Student: The target is pyridoxine/pyridoxamine 5'-phosphate oxidase from the Terrabacteria group: MLHVFYFTTNRSSMRVKQYINNTKACIYFCDKRFFRGVMLKGTMEVLQDNNSKEMIWQEGDTMYYSKGAIDPDYCVLKFTAESGRFYSNFKSEDLDC

The starting nanobody, numbered sequentially, is: QVQLQESGGGLVQAGGSLRLSCAASGSDLPISRMGWYRQAPGKQRELLASITNYGTERYADSVKDRFTISRDNAKNTVYLQINSLKPEDTAVYYCNSRKRLSPNGYQLYWGQGTQVTVSS

The two are predicted to dock like this:
Amino acid sequence: MLHVFYFTTNRSSMRVKQYINNTKACIYFCDKRFFRGVMLKGTMEVLQDNNSKEMIWQEGDTMYYSKGAIDPDYCVLKFTAESGRFYSNFKSEDLDC
Amino acid sequence: QVQLQESGGGLVQAGGSLRLSCAASGSDLPISRMGWYRQAPGKQRELLASITNYGTERYADSVKDRFTISRDNAKNTVYLQINSLKPEDTAVYYCNSRKRLSPNGYQLYWGQGTQVTVSS
């Protein structure tokens, strides 16, 4: 099943520059009780419109972005999962995205 | 893990009022920030109002004089009072919540929407 996740980050970061050029990405979640995890492969979009930035804006983020949700370095990433892999032992696999 | 259900929409004459409700259920309660959005046919979904778990309200300039957001944390329900309705307020109204997954990561939950139709 497809899942959508949002992240905040600095627009000026090297990672954002990389996503603008290549939207393929992966993210990893782990279960801290065990050495288990889920790796998701999908597409990372850089959202620059004010509606998206306001939608994710956290009230405390003014500590980092003094101009609020319109701060030019405040950046929202939208990850859309397209596939995944489950890991359930001490073994892990790196997947190129 | 959060399900949102809007209610309270319907057909109303211009100048009228409606009270929209958004009830939250599921395993991630109580919910933190809630928002109300609308989407008219052919337009982008726009933010109308939001409210934090501490009660801080924010409004879009286009509706700040006519709309009021409120919440009842005991019922995990958020309300949007929409007054002095105009035909241009006709849209599907959605509530939204978000779950914080990490210091900078979020997952959004949307309700299925409730139709508001304002006739002249």

Tutor: Every structure and binding effect here is predicted, not measured.

Student: The binder's CDR3 residue Arg100 grazes target Gln58, and Asn104 hydrogen-bonds to target Thr8's backbone. What about replacing both with Ser?

Tutor: Predicted binding is reduced. Ser100 has no lasting contact, and Ser104 keeps only the bond between backbones, perhaps being too short to supply Asn's side-chain bond.

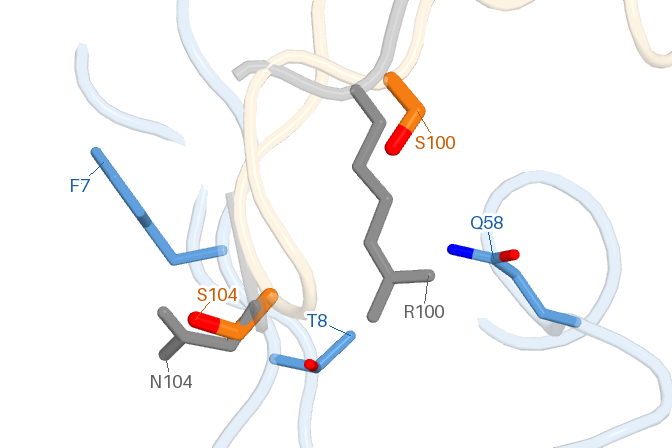
Arg100 to Ser and Asn104 to Ser near target Thr8 and Gln58, with old side chains gray, new ones orange and target residues blue. These views use one predicted model apiece and draw its polar contacts as dashes; the text counts only contacts that most of the models share.

Student: What about Leu101 to Ile and Tyr106 to His? Leu101 lies against target Phe5 and Phe29, while Tyr106 pairs backbones with target Tyr6 and touches Ile56.

Tutor: This is a better predicted binder and becomes the parent sequence. Both positions keep their contacts, His106 adds target Gln58, and binder Arg98 bonds to target Met55's backbone. Conservative replacements may refine the fit without disturbing the strand pairing.

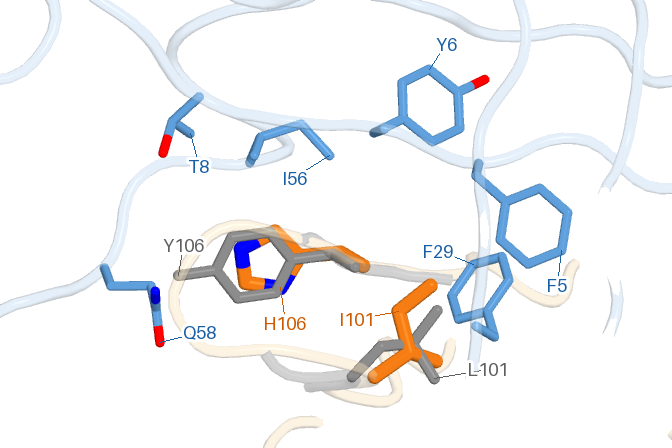
Leu101 to Ile and Tyr106 to His near target Phe5, Tyr6, Phe29 and Gln58.

Student: Leu108 nestles among target Tyr6, Met55 and Ile56. Suppose Leu108 to Tyr joins Arg100 to Asn and Asn104 to Asp, at the Gln58 and Thr8 contacts?

Tutor: Predicted binding is greatly reduced, and no reliable complex emerges. Tyr might crowd that hydrophobic patch, but there are no contacts to confirm it.

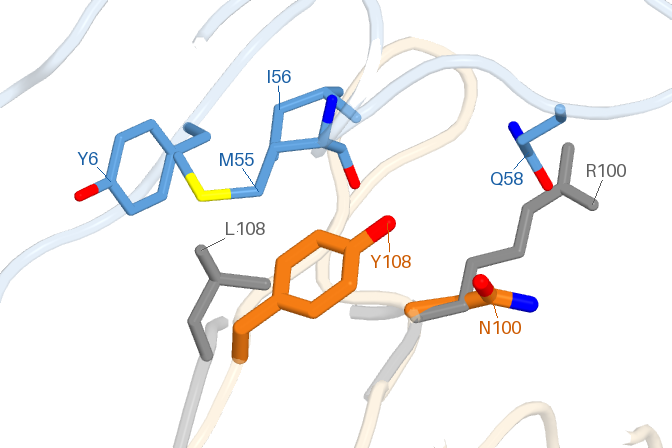
Leu108 to Tyr and Arg100 to Asn, overlaid on the parent's pose near target Tyr6, Met55 and Gln58.

Student: And Asn104 to His, at target Thr8, with His106 to Tyr, at target Tyr6, Ile56 and Gln58?

Tutor: That gives a poorer predicted binder. His104 keeps only the backbone pairing and binder Arg33 trades target Met55 for Trp57, but Tyr106 gains a bond to Gln58. The contacts offer no clear explanation.

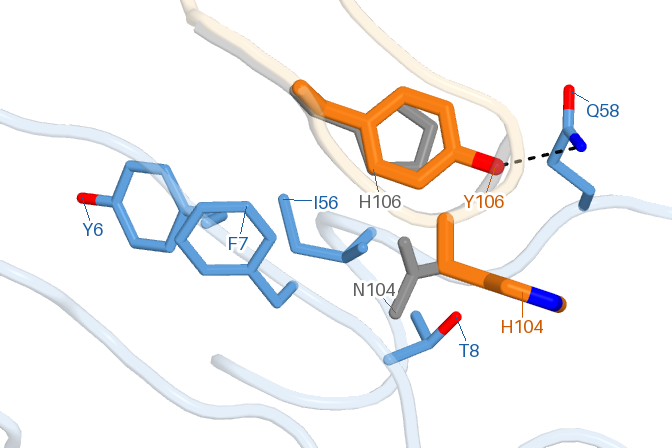
Asn104 to His and His106 to Tyr near target Tyr6, Thr8 and Gln58.

Student: In CDR1, Arg33 bonds to target Met55's backbone; in CDR3, Gly105 skims target Tyr6 and Phe7. How do Arg33 to Lys, Gly105 to Met and Asn104 to His fare?

Tutor: Predicted binding is improved, making this the parent sequence. Lys33 bonds to the backbones of target Glu54 and Trp57, and His104 bonds to Thr8. Met105 covers target Phe5, Phe7 and Phe29, plausibly burying aromatic surface that Gly left open, though the replacements share the credit.

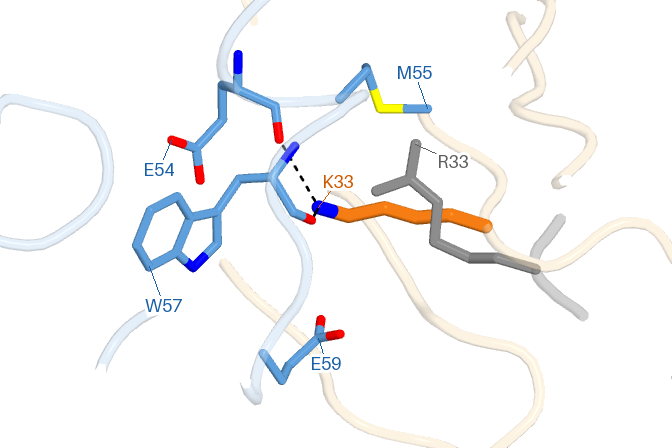
Arg33 to Lys near target Glu54, Met55 and Trp57.

Student: What of Thr52 to His in CDR2, Asn96 to Asp and Arg100 to Tyr? Thr52 has no stable contact, Asn96 touches target Met55, and Arg100 grazes Gln58.

Tutor: This is a far poorer predicted binder, with no dependable pose. A charge beside hydrophobic Met55 could be costly.

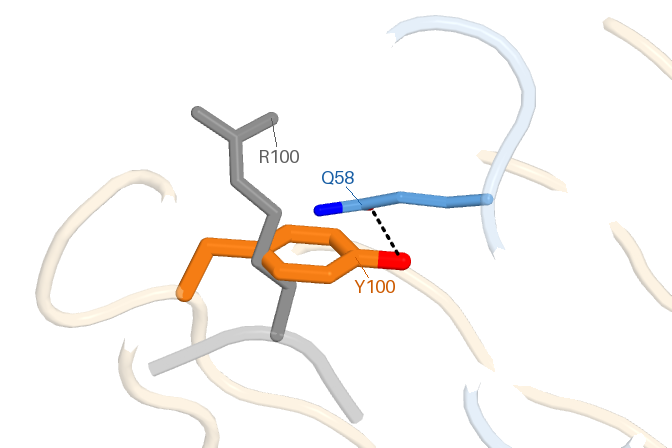
Arg100 to Tyr near target Gln58.

Student: Met105 covers the target's phenylalanines, His106 bonds to Gln58, and Leu108 meets Tyr6, Ser52 and Ile56. What about Met105 to Asn, His106 to Phe and Leu108 to Ile?

Tutor: Predicted binding is sharply reduced. Phe106 and Ile108 still pack, but Phe cannot bond to Gln58, and Asn105 retains only Phe7. Short, polar Asn probably suits that aromatic patch badly.

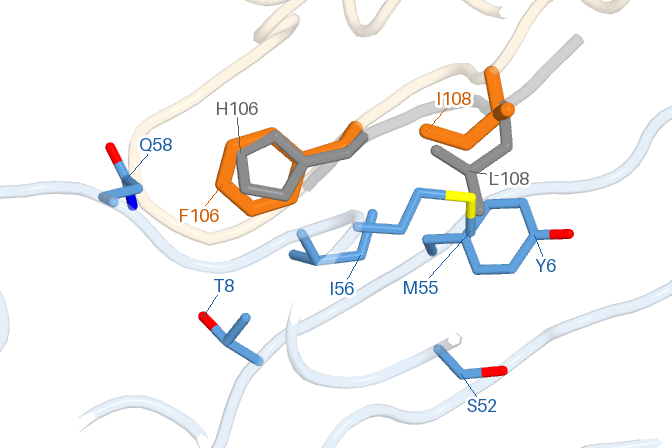
His106 to Phe and Leu108 to Ile near target Tyr6, Ile56 and Gln58.

Student: Arg98 bonds to the target backbone from Met55 to Trp57, and CDR2's Thr56 touches target Glu59. Suppose we combine Arg98 to Glu, Thr56 to Val and Leu108 to Met?

Tutor: The result is a much poorer predicted binder. Met108 still packs, Val56 loses contact, and Glu98 bonds only to target Gln58. Backbone carbonyls at a helix end welcome positive hydrogen-bond donors, so the charge reversal likely hurts.

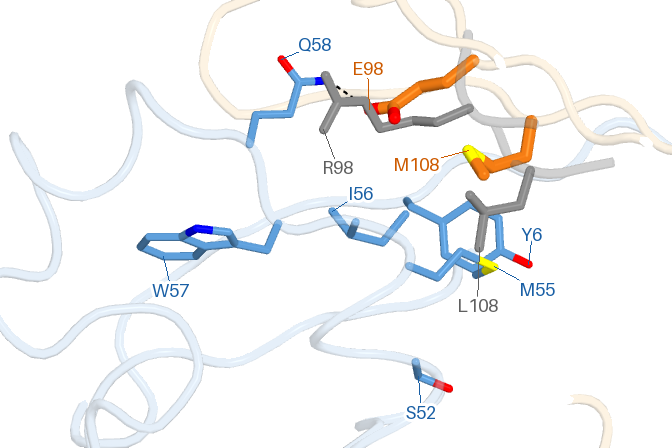
Arg98 to Glu and Leu108 to Met near target Met55, Ile56, Trp57 and Gln58.

Student: How about Lys33 to Tyr, Ser50 to Asn and Pro103 to Gly? Lys33 holds target Glu54 and Trp57, Ser50 brushes Met55, and Pro103's backbone bonds to Gln58.

Tutor: Predicted binding is heavily reduced. Tyr33 merely brushes Trp57, and the other two lose contact. Tyr lacks Lys's charge, and Gly may loosen the loop.

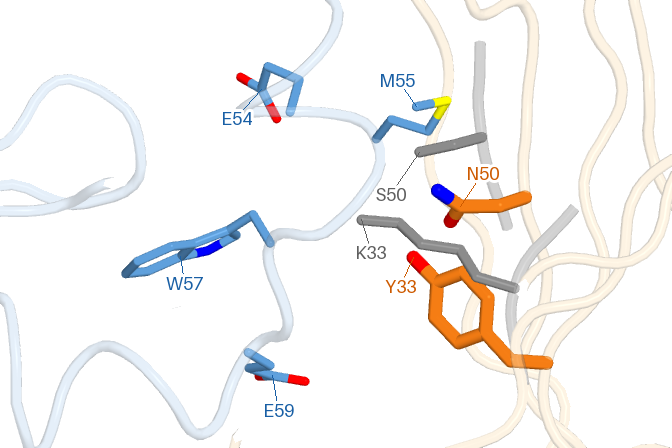
Lys33 to Tyr and Ser50 to Asn near target Glu54, Met55 and Trp57.

Student: Binder Gly35 and Ser97 hardly reach target Met55. What follows from Gly35 to Phe, Ser97 to Tyr and, at the Gln58 contact, Pro103 to His?

Tutor: A poorer predicted binder. His103 preserves the backbone bond, but neither Phe35 nor Tyr97 engages the target. Binder Lys33 loses its grip, perhaps displaced by the added bulk.

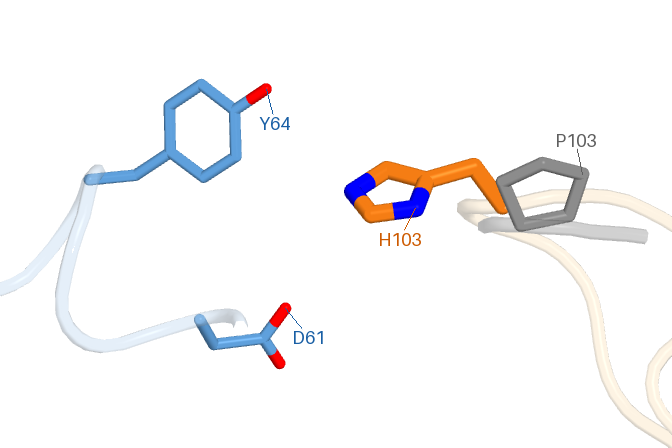
Pro103 to His near target Asp61 and Tyr64.

Student: And Pro103 to Leu, with Leu108 to Gln in the patch around target Tyr6?

Tutor: Predicted binding is reduced. Leu103 keeps the Gln58 bond, while Gln108 retains target Tyr6 and Ile56 but loses Ser52. A polar amide may fit this greasy site less well.

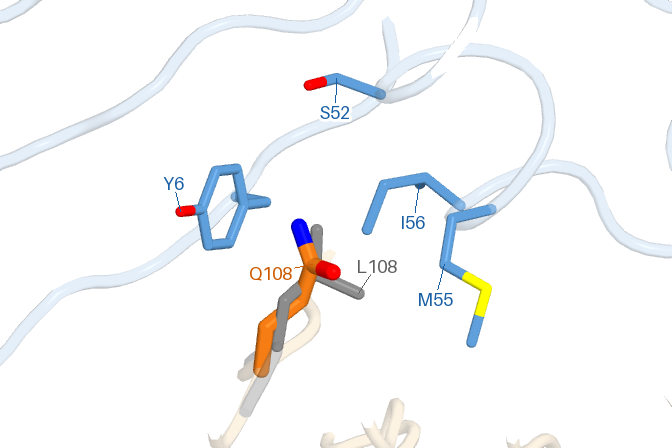
Leu108 to Gln near target Tyr6, Ser52 and Ile56.

Student: Binder Arg58 has no regular partner. What about Arg58 to Gln, with Lys33 to Asn at the target helix and Thr56 to Ser at target Glu59?

Tutor: It is a far poorer predicted binder. Binder Gln58 bonds to Glu59, but Ser56 loses contact and Asn33 forfeits Lys's backbone bonds, probably lacking the reach and charge.

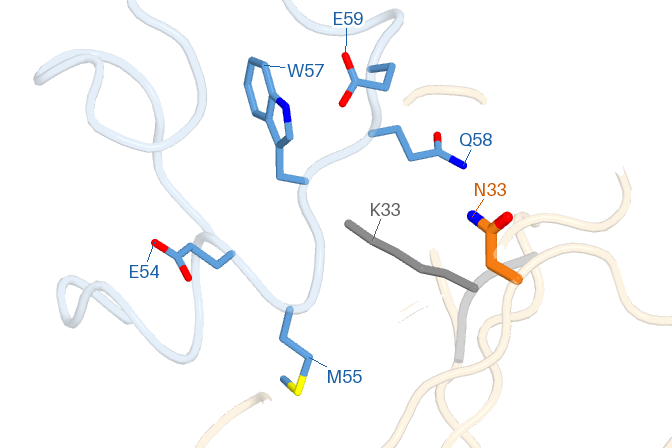
Lys33 to Asn near target Glu54, Trp57 and Gln58.

Student: Arg98 holds the target helix, His104 holds Thr8, and Met105 covers the phenylalanines. How do Arg98 to Leu, His104 to Tyr and Met105 to Ile compare?

Tutor: Predicted binding is reduced. Leu98 only touches target Ile56, Tyr104 keeps just the backbone pairing, and Ile105 reaches only Phe7. Lost hydrogen bonds and aromatic coverage may both matter.

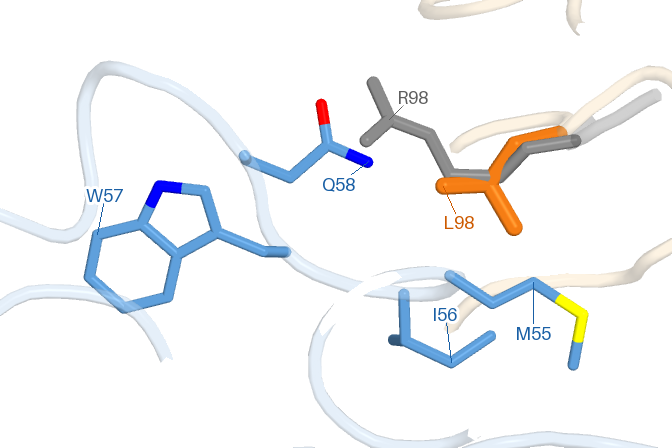
Arg98 to Leu near target Met55, Ile56 and Trp57.

Student: What about Arg58 to Ile, which replaces a residue without contacts, Arg100 to Tyr beside target Gln58, and Leu108 to Phe beside target Tyr6?

Tutor: Predicted binding is greatly reduced, with no trustworthy pose. As with Tyr108, a ring may be too bulky, though the cause is uncertain.

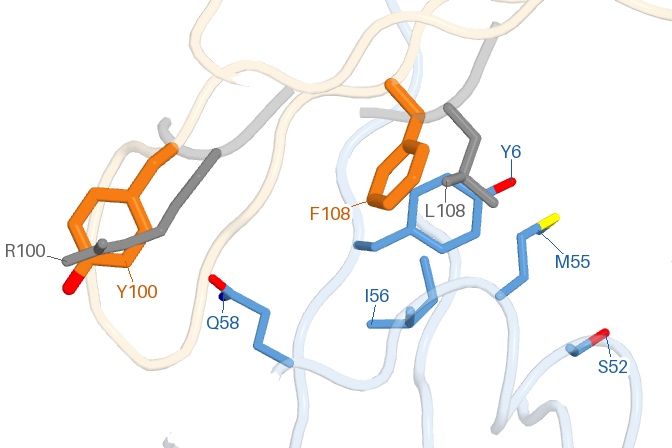
Arg100 to Tyr and Leu108 to Phe near target Tyr6, Ile56 and Gln58.

Student: Ser102 makes no firm contact, His106 meets target Tyr6, Ile56 and Gln58, and Leu108 meets Tyr6, Ser52 and Ile56. What about Ser102 to Ala, His106 to Tyr and Leu108 to Val?

Tutor: This is a better predicted binder and the new parent sequence. Ala102 stays free, Tyr106 adds packing against target Tyr6 and Thr8, and Val108 rests on Tyr6 and Met55. Binder Arg58 gains a salt bridge to target Glu54. Tyr106 appeared in a poorer design earlier, so its value may depend on neighbours such as the smaller Val.

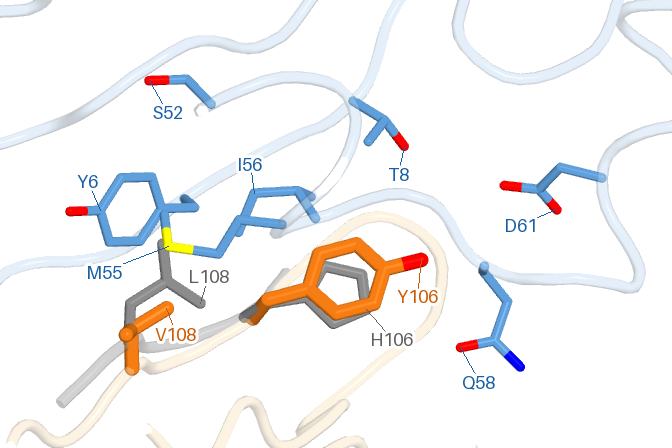
His106 to Tyr and Leu108 to Val near target Tyr6, Thr8, Met55 and Ile56.

Student: Ile101 touches target Phe5. Suppose Ile101 to Tyr accompanies Tyr106 to Val, at that broad contact, and Arg100 to Asn, beside Gln58?

Tutor: Predicted binding is strongly reduced. Tyr101 keeps Phe5 and Asn100 bonds to Gln58, but Val106 packs only against Ile56, and the salt bridge disappears. Val seems too small to replace the ring.

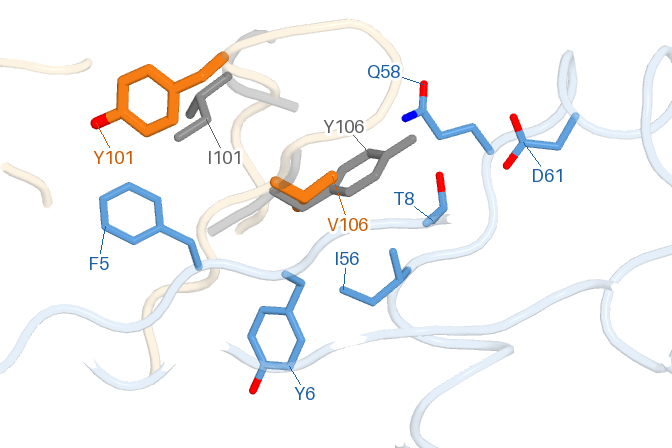
Ile101 to Tyr and Tyr106 to Val near target Phe5, Tyr6 and Ile56.

Student: And Asn96 to Gly, Arg100 to Lys and Met105 to Arg? The first two skim target Met55 and Gln58, while Met105 covers the phenylalanines.

Tutor: That makes a much poorer predicted binder. Gly96 loses contact, Lys100 stays peripheral, and Arg105 gives up Phe5. Burying a charge on this patch is probably unfavorable.

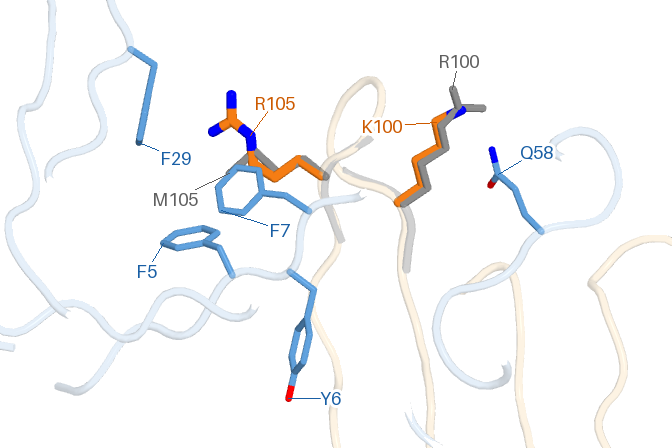
Arg100 to Lys and Met105 to Arg near target Phe5, Phe7, Phe29 and Gln58.

Student: Which design is best overall?

Tutor: The one carrying Lys33, Ile101, Ala102, His104, Met105, Tyr106 and Val108, a far better predicted binder than the start: QVQLQESGGGLVQAGGSLRLSCAASGSDLPISKMGWYRQAPGKQRELLASITNYGTERYADSVKDRFTISRDNAKNTVYLQINSLKPEDTAVYYCNSRKRIAPHMYQVYWGQGTQVTVSS

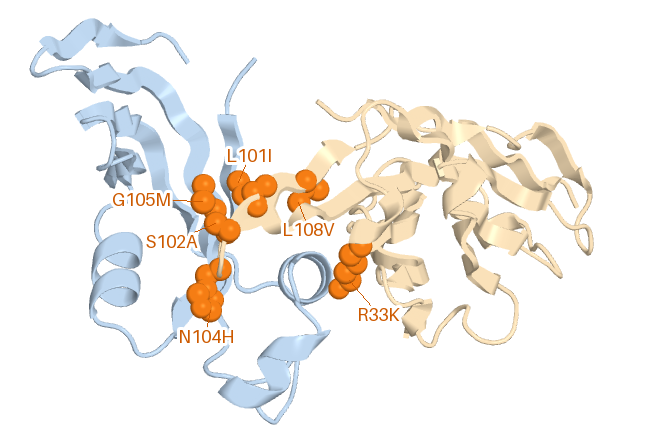
The final complex, with target pale blue, binder pale orange and changed side chains as orange spheres.

Student: So what does this target want?

Tutor: The predictions favor a CDR3 that pairs backbones with target Thr8 and Tyr6 through positions 104 and 106. They favor a ring at 106, flexible, hydrophobic Met105 over the target's phenylalanines, an aliphatic residue at 101, and a modest one at 108. Long, positive Lys33 and Arg98 suit the exposed backbone from target Glu54 to Trp57.

They disfavor polar or charged residues at 105, rings at 108, and losing the positive charge at 33 or 98. Every design replacing Arg100 also fares worse, which its faint contact does not explain. Since replacements always come in groups, each preference remains an inference.